# A nanobody against acetyl-coenzyme A synthetase

A tyrosine stands out on one helix of our target, a large ring among smaller and acidic neighbours. The target is acetyl-coenzyme A synthetase from Mycolicibacterium, possibly just one domain of it.

Target sequence: MSALLTAHWNTVTGALWVKCTSSGDVIADVNGVVDELGAYAALTSAGFSRRANWLIVPGAPHLRSLDVTRTA

Starting nanobody, 119 residues: QVQLVESGGGLVQAGGSLRLSCGASGTSVSELFVGWYRQASGKQRELVASILLDGSTDYADSVKGRFTISRDNAKNTVYLQMNSLKPEDTAVYYCKAYLLRGSPIYGYWGQGTQVTVSS

Predicted structure:
């Protein structure tokens, strides 16, 4: 089975990272991401494609999550 | 050095249509991630539409089915077609772009164009 990948973005700090759910590894890490368009651009530049729109993490209004896949 | 200029805003009756243009200079739109944001008075700026290099698009739920983002590489311009406009769509609309040259942290804003939808 392919590993599930989740992107996370902290809208206050600007940190964006991609985590492999099965291993727990952070496989990409980007700083300075200040808005949603920039987050999409950063993911694409790092080789990932979105599967959905950003979701606000419940109880954490500054955190976003997004399911992603490797672009090939 | 990348510059973005919005045009096409104005006053329109509810149910009407407008097409916004975001003209780019300093680089080709084929190297840019482009999106339209809007900011209503007293509200935070929100992303309403985006277009990626592969042509894939994304929309805020509030505009899905009514707004269409598109890109014309020959005219170096990104468009936002806005149909079935509602008073709630009244805002200043901004285009924003990120330059895709290995470091997407550099974003460029246009100056904005006002869209006013009367009931």
């Amino acid at each position: 089975m392919s590993a599930l990948l989740t992107a996370h973005w902290n809208t206050v700090t600007g940190a964006l990272w991609v985590k492999c759910t099965s291993s727990g590894d952070v496989i990409a890490d980007v700083n300075g991401v200040v808005d949603e368009l920039g987050a999409y651009a950063a993911l694409t530049s790092a080789g990932f494609s979105r599967r959905a729109n950003w979701l606000i993490v419940p109880g954490a209004p500054h955190l976003r999550s997004l399911d992603v896949t490797r672009t090939a | 050095q990348v510059q973005l200029v919005e045009s096409g805003g104005g006053l329109v009756q509810a149910g009407g249509s407008l097409r916004l243009s975001c003209g780019a200079s300093g680089t080709s739109v084929s190297e840019l991630f482009v999106g339209w944001y809007r900011q209503a008075s007293g509200k935070q700026r929100e992303l309403v539409a985006s277009i990626l290099l592969d042509g894939s698009t994304d929309y805020a739920d509030s505009v899905k089915g009514r707004f269409t983002i598109s890109r014309d590489n020959a005219k170096n311009t990104v468009y936002l077609q806005m149909n079935s406009l509602k008073p709630e769509d009244t805002a200043v609309y901004y285009c924003k772009a990120y330059l895709l040259r290995g470091s997407p942290i550099y974003g460029y804003w246009g100056q904005g164009t006002q869209v006013t939808v009367s009931s």

Every structure and every change in binding here is computed, and none is confirmed by measurement. Numbering runs sequentially along each chain, without an antibody scheme. Each round alters the parent, our best binder so far, and only improvements are carried forward.

## CDR2 and CDR3 side chains

Does p.Ser56Trp, in the binder's CDR2 loop, gain or lose affinity?

Result: It gains predicted affinity and becomes the parent. The starting design has no reliable placement on the target, whereas Trp56 now lies against the target's Tyr40 and Arg50. Its broad ring plausibly supplies an anchor that serine cannot.

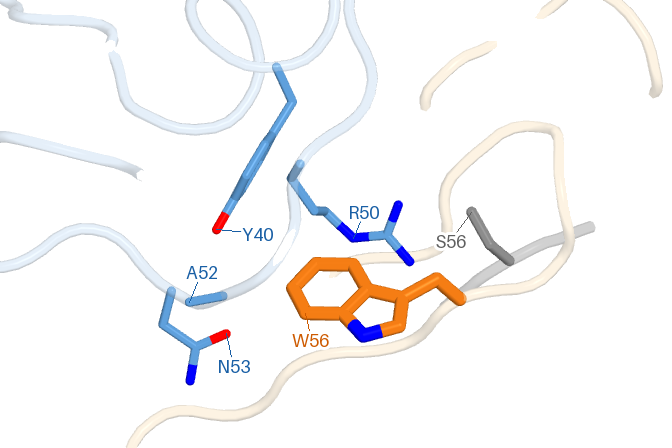
The p.Ser56Trp site, with the old side chain gray, the new one orange, and target Tyr40, Arg50, Ala52 and Asn53 blue. Here and below, any dashes link polar atoms that lie close in one sampled model; the text goes by what most predictions agree on, which may be fewer bonds.

Would you expect p.Ser50Asp in CDR2, together with p.Ala97Tyr in CDR3, to destabilise the complex?

Result: Yes, it is predicted to be much less stable. In the parent, Ser50 grazes target Leu37 and Ala97 makes no lasting contact; the variant cannot be placed reliably. A charge beside leucine could be responsible, or the tyrosine's bulk, or both.

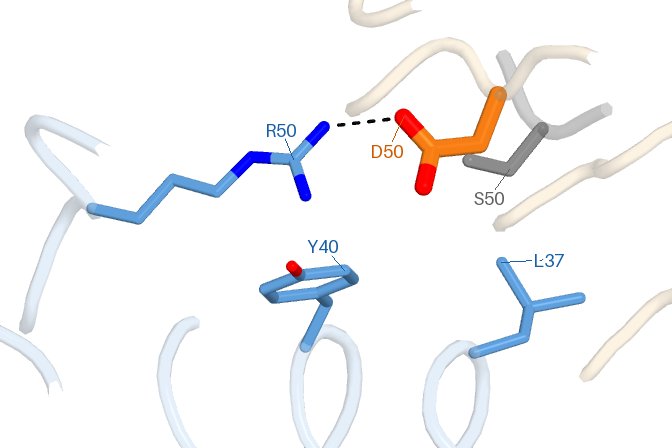
The p.Ser50Asp site with target Leu37, Tyr40 and Arg50.

Do p.Tyr98Gly and p.Leu100Arg, together in CDR3, help or harm binding?

Result: They harm predicted binding severely, leaving no convincing complex. The parent's Tyr98 hydrogen-bonds to target Asp35 and rests on Leu37, Gly38 and Ala41, while its Leu100 makes a backbone hydrogen bond with target Ser45. Losing the ring looks costly, but we cannot separate the two substitutions.

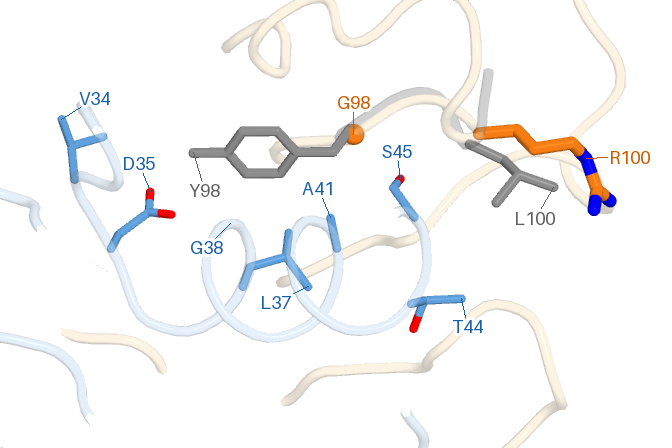
The p.Tyr98Gly and p.Leu100Arg variant laid onto the parent's pose, with target Asp35, Leu37, Ala41 and Ser45.

Does affinity rise or fall with p.Leu52Lys in CDR2?

Result: Predicted affinity falls. The parent's Leu52 leans on target Tyr40, and with lysine the binder has no dependable placement. A charged tip may be a poor replacement for that hydrophobic contact.

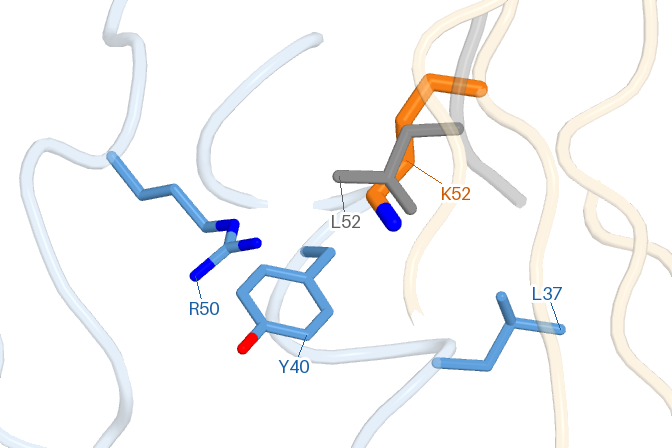
The p.Leu52Lys site with target Leu37, Tyr40 and Arg50.

Would p.Leu52Val, at the same position, destabilise the complex?

Result: Yes, modelled stability drops, and placement is again uncertain. Valine is hydrophobic but shorter, so charge cannot explain both losses. Together they suggest that target Tyr40 suits leucine's reach and shape.

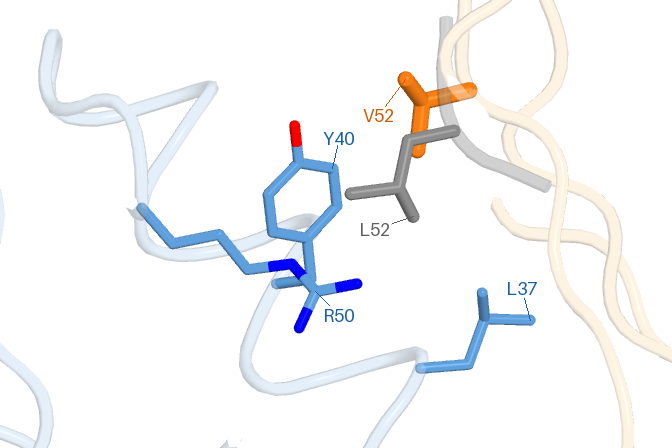
The p.Leu52Val site with target Leu37, Tyr40 and Arg50.

Does p.Ile105Tyr in CDR3 help or harm?

Result: Neither, really, by prediction, so the parent stays. Binder Ile105 touches target Gly32 and Val33, and tyrosine shifts to Asn31 and Gly32. One peripheral contact seems to be traded for another of similar worth.

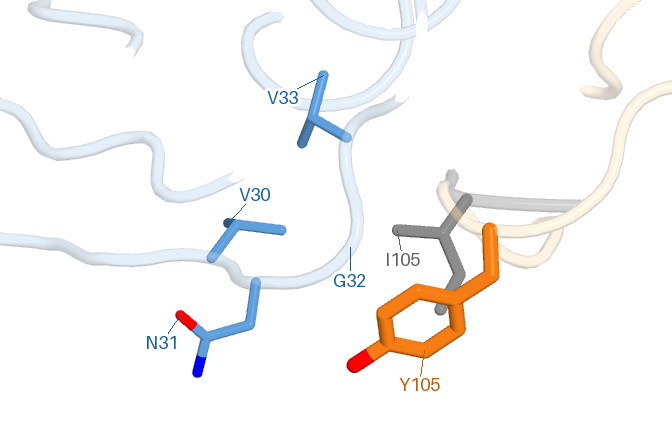
The p.Ile105Tyr site with target Asn31, Gly32 and Val33.

## Around the target helix

Does the p.Ser50Leu variant, altered in CDR2, gain or lose affinity?

Result: It gains computed affinity and is our new parent. Where serine only brushes target Leu37, leucine reaches the target's Glu36 and Tyr40. It probably fills space against the helix with nonpolar surface, which the earlier aspartate could not offer.

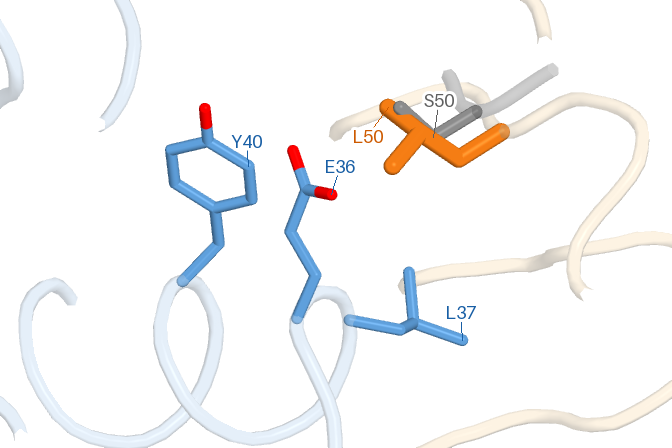
The p.Ser50Leu site with target Glu36, Leu37 and Tyr40.

Would you expect p.Val34Thr in CDR1 to loosen the complex?

Result: No, predicted stability is about the same, and we keep valine. Both side chains only skim target Leu37. They are similar in shape, and the added hydroxyl apparently matters little at so faint a contact.

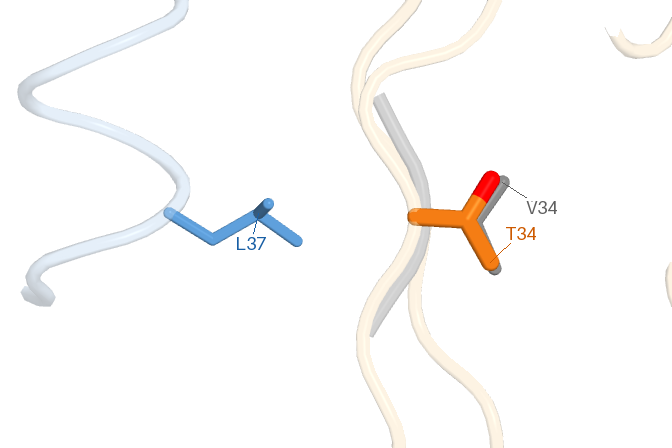
The p.Val34Thr site with target Leu37.

Is p.Asp58Met in CDR2 a help or a hindrance?

Result: It helps predicted binding and is carried forward. Binder Asp58 sits near target Glu36, negative beside negative, whereas methionine lies against target Tyr40 and Asn53. Relieved repulsion and added packing may both contribute.

Elsewhere, the binder's framework Tyr37 trades its hydrogen bond with target Asp35 for one to the backbone of target Leu37, and presses on both residues. Binder Leu50 loses target Glu36, and binder Trp56 leaves target Arg50.

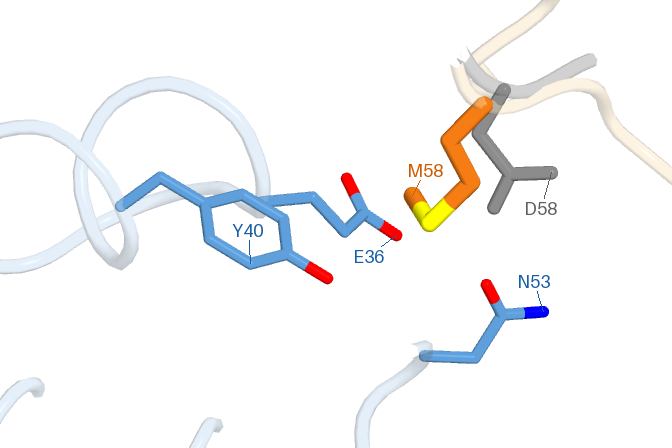
The p.Asp58Met site with target Glu36, Tyr40 and Asn53.

## The arginine loop and the end of the helix

Is affinity gained or lost with p.Asp54Asn in CDR2?

Result: Much predicted affinity is lost. Binder Asp54 forms a salt bridge with target Arg51, which asparagine scarcely touches. The two side chains are nearly the same size, so the missing charge is the likely cause. Binder Phe33, Leu52 and Lys96 also lose packing contacts.

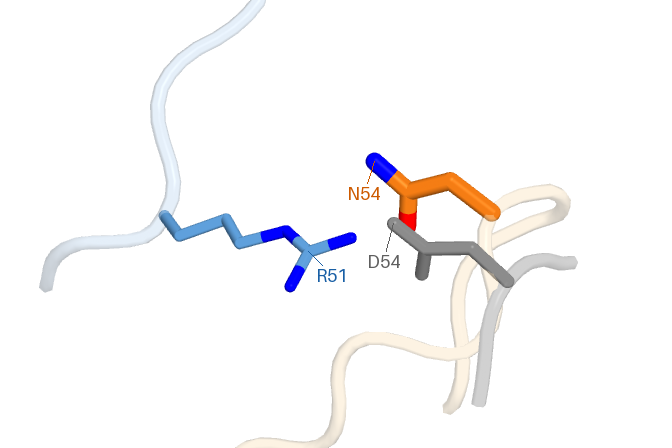
The p.Asp54Asn site with target Arg51.

Would p.Trp56Val in CDR2 destabilise the complex?

Result: Yes, greatly, in the prediction. In this parent, Trp56 spans target Tyr40, Arg51 and Ala52, while valine just grazes target Arg50. Binder Asp54 loses its salt bridge too, despite new contacts elsewhere, which suggests that the ring helps position its neighbours.

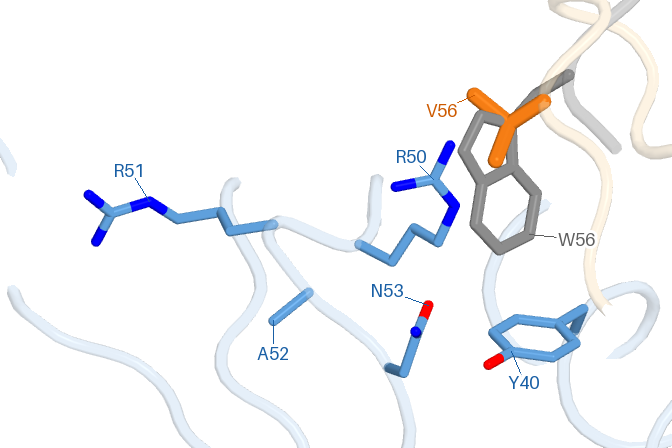
The p.Trp56Val site with target Tyr40, Arg50, Arg51 and Ala52.

Does p.Leu100Phe in CDR3 help or harm binding?

Result: Neither; modelled binding is about level, and leucine stays. Both side chains rest on target Thr44. Binder Pro104 picks up target Ala42 and Ser45 while binder Ile105 lets go of that serine, so these and other shifts may cancel out.

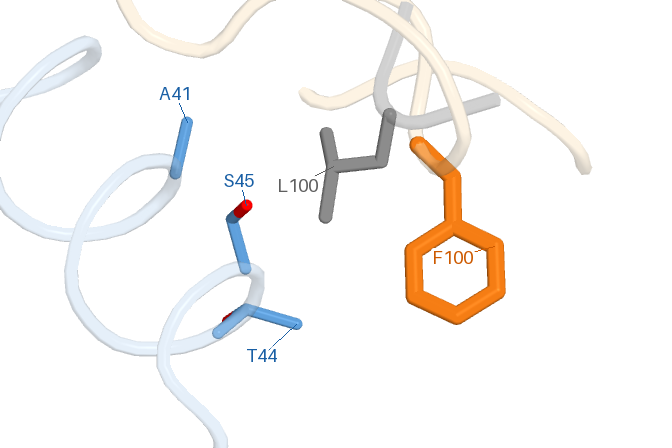
The p.Leu100Phe site with target Ala41, Thr44 and Ser45.

Does the p.Trp56Gly variant gain or lose affinity?

Result: It loses heavily in predicted affinity. Glycine has no side chain to cover target Tyr40, Arg51 and Ala52, and hardly meets target Arg50. Binder Leu52 slips from target Arg51 to Arg50, and the salt bridge from binder Asp54 disappears again.

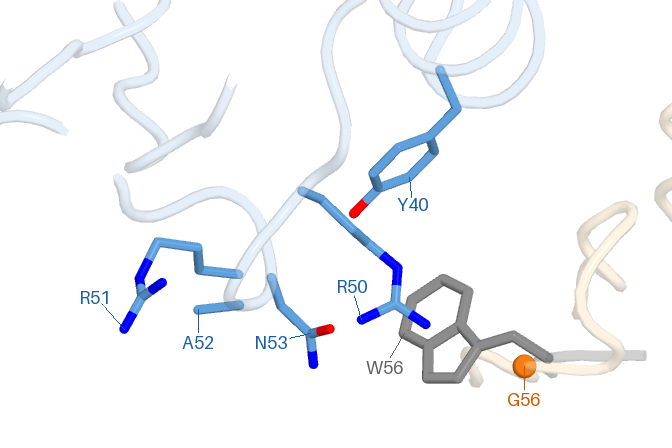
The p.Trp56Gly site with target Tyr40, Arg50, Arg51 and Ala52.

## Across the three binding loops

Would you expect p.Gly35Leu in CDR1 to destabilise the complex?

Result: Yes, computed stability falls sharply. Binder Gly35 lightly touches target Leu37, and the variant finds no trustworthy placement. There may be no room for a side chain here: a faint contact need not mean an empty pocket.

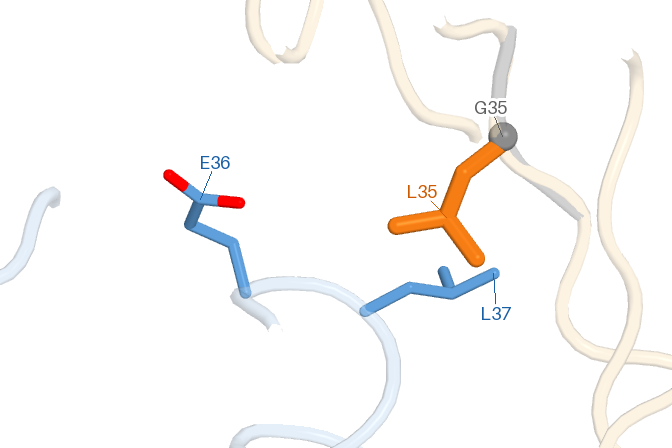
The p.Gly35Leu variant laid onto the parent's pose, with target Glu36 and Leu37.

Do p.Pro104Gly and p.Gly107Pro, together in CDR3, help or harm?

Result: They help predicted binding, and both enter the parent. Neither position holds a steady target contact before or after, so direct contacts do not explain the gain.

Elsewhere, binder Tyr37 gains a hydrogen bond to target Glu36, and binder Leu50 and Tyr98 gain packing on target Glu36 and Asp35 respectively, while binder Phe33 loses target Tyr40. Glycine frees a backbone and proline restricts it, so the pair may reshape the loop, though neither earns the credit alone.

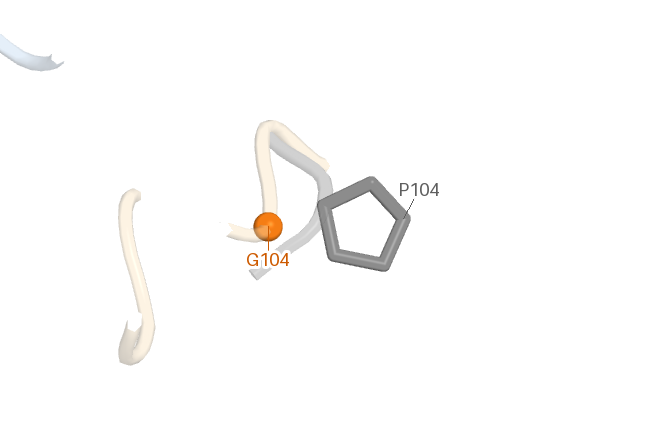
The p.Pro104Gly site, with no target residue close enough to draw.

Does affinity rise or fall with p.Trp56Pro in CDR2?

Result: Predicted affinity falls steeply. Proline does meet target Arg50, but gives up tryptophan's hold on target Tyr40, Arg51 and Ala52. Binder Tyr37 and Leu50 also lose contacts with target Glu36. This small ring seems unable to span helix and loop.

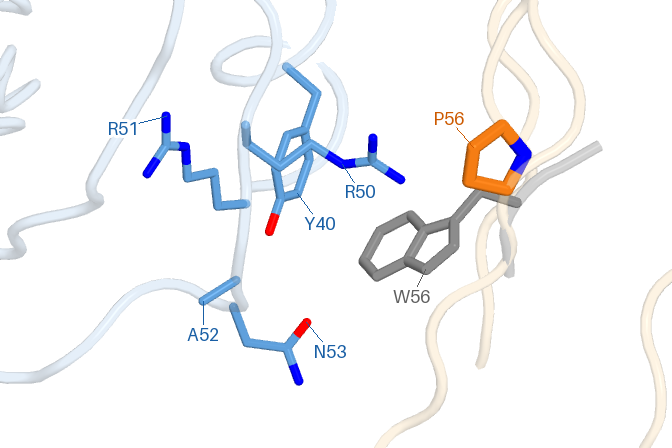
The p.Trp56Pro site with target Tyr40, Arg50, Arg51 and Ala52.

Would p.Phe33Ser in CDR1 make the complex less stable?

Result: Yes, far less stable in the model. Binder Phe33 covers target Leu37, Ala41 and Thr44, along one face of the helix, whereas serine only brushes the leucine. That largely nonpolar patch is probably left uncovered. Binder Tyr37 also exchanges hydrogen bonds to target Glu36 and the Leu37 backbone for one to target Asp35.

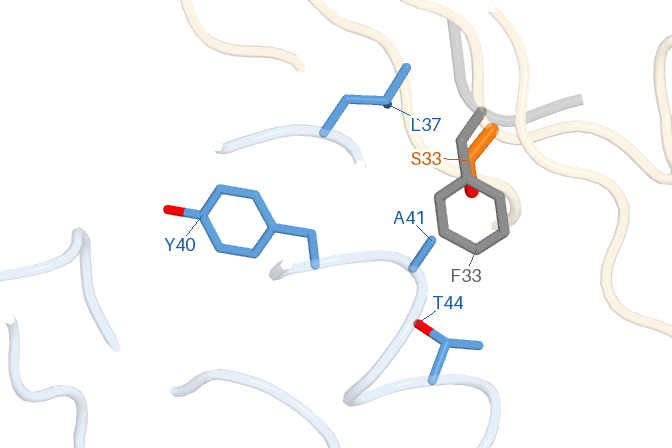
The p.Phe33Ser site with target Leu37, Tyr40, Ala41 and Thr44.

Does p.Trp56Ser, which restores the starting residue, help or harm?

Result: It harms predicted binding greatly. Contacts with target Tyr40, Arg51 and Ala52 give way to a glancing touch on Arg50, and binder Asp54 loses its salt bridge. The later improvements apparently cannot stand in for tryptophan.

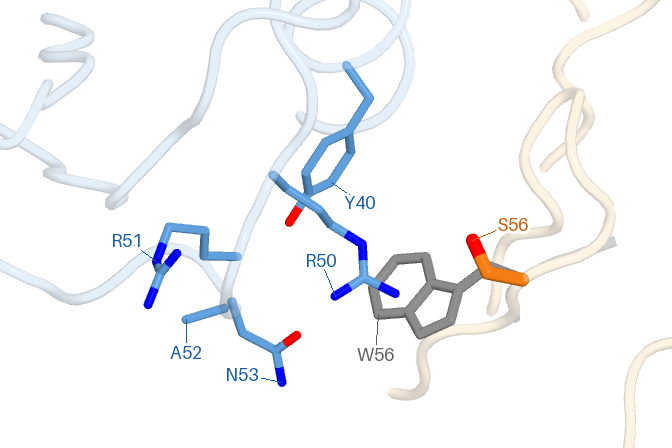
The p.Trp56Ser site with target Tyr40, Arg50, Arg51 and Ala52.

## The whole interface

The best design carries p.Ser50Leu, p.Ser56Trp, p.Asp58Met, p.Pro104Gly and p.Gly107Pro. It is predicted to bind far better than the start, with a confidently modelled interface.

Final sequence: QVQLVESGGGLVQAGGSLRLSCGASGTSVSELFVGWYRQASGKQRELVALILLDGWTMYADSVKGRFTISRDNAKNTVYLQMNSLKPEDTAVYYCKAYLLRGSGIYPYWGQGTQVTVSS

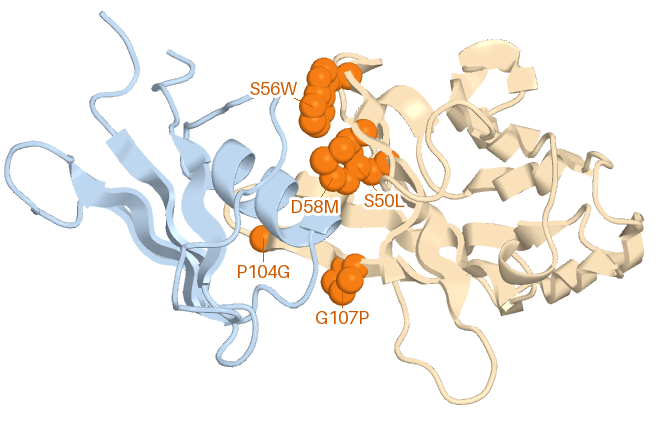
The final complex, with the target pale blue, the binder pale orange, and side chains that differ from the start as orange spheres.

So what does this target want? The predictions favor a hydrophobic cluster around its Tyr40, built from binder Leu50, Leu52, Trp56 and Met58. Position 56 seems to need a broad aromatic ring reaching from helix to loop, since valine, glycine, proline and serine all fare far worse. Beside it, they favor a negative charge at binder position 54, facing target Arg51.

Along the helix, the favored design keeps the aromatic binder residues Phe33 and Tyr98 over target Leu37 and Ala41, although Tyr98 is never tested alone. Binder Tyr37 hydrogen-bonds to target Glu36, and binder Lys96 forms a salt bridge with target Asp35, roles seen in the model but not probed by substitution. In CDR3, Gly104 and Pro107 are favored as a pair, while aromatic rings at 100 or 105 bring no clear gain.

The predictions argue against an acid at binder position 58 near target Glu36, a bulky residue at 35, lysine or valine at 52, a neutral amide at 54, and small side chains at 33 or 56.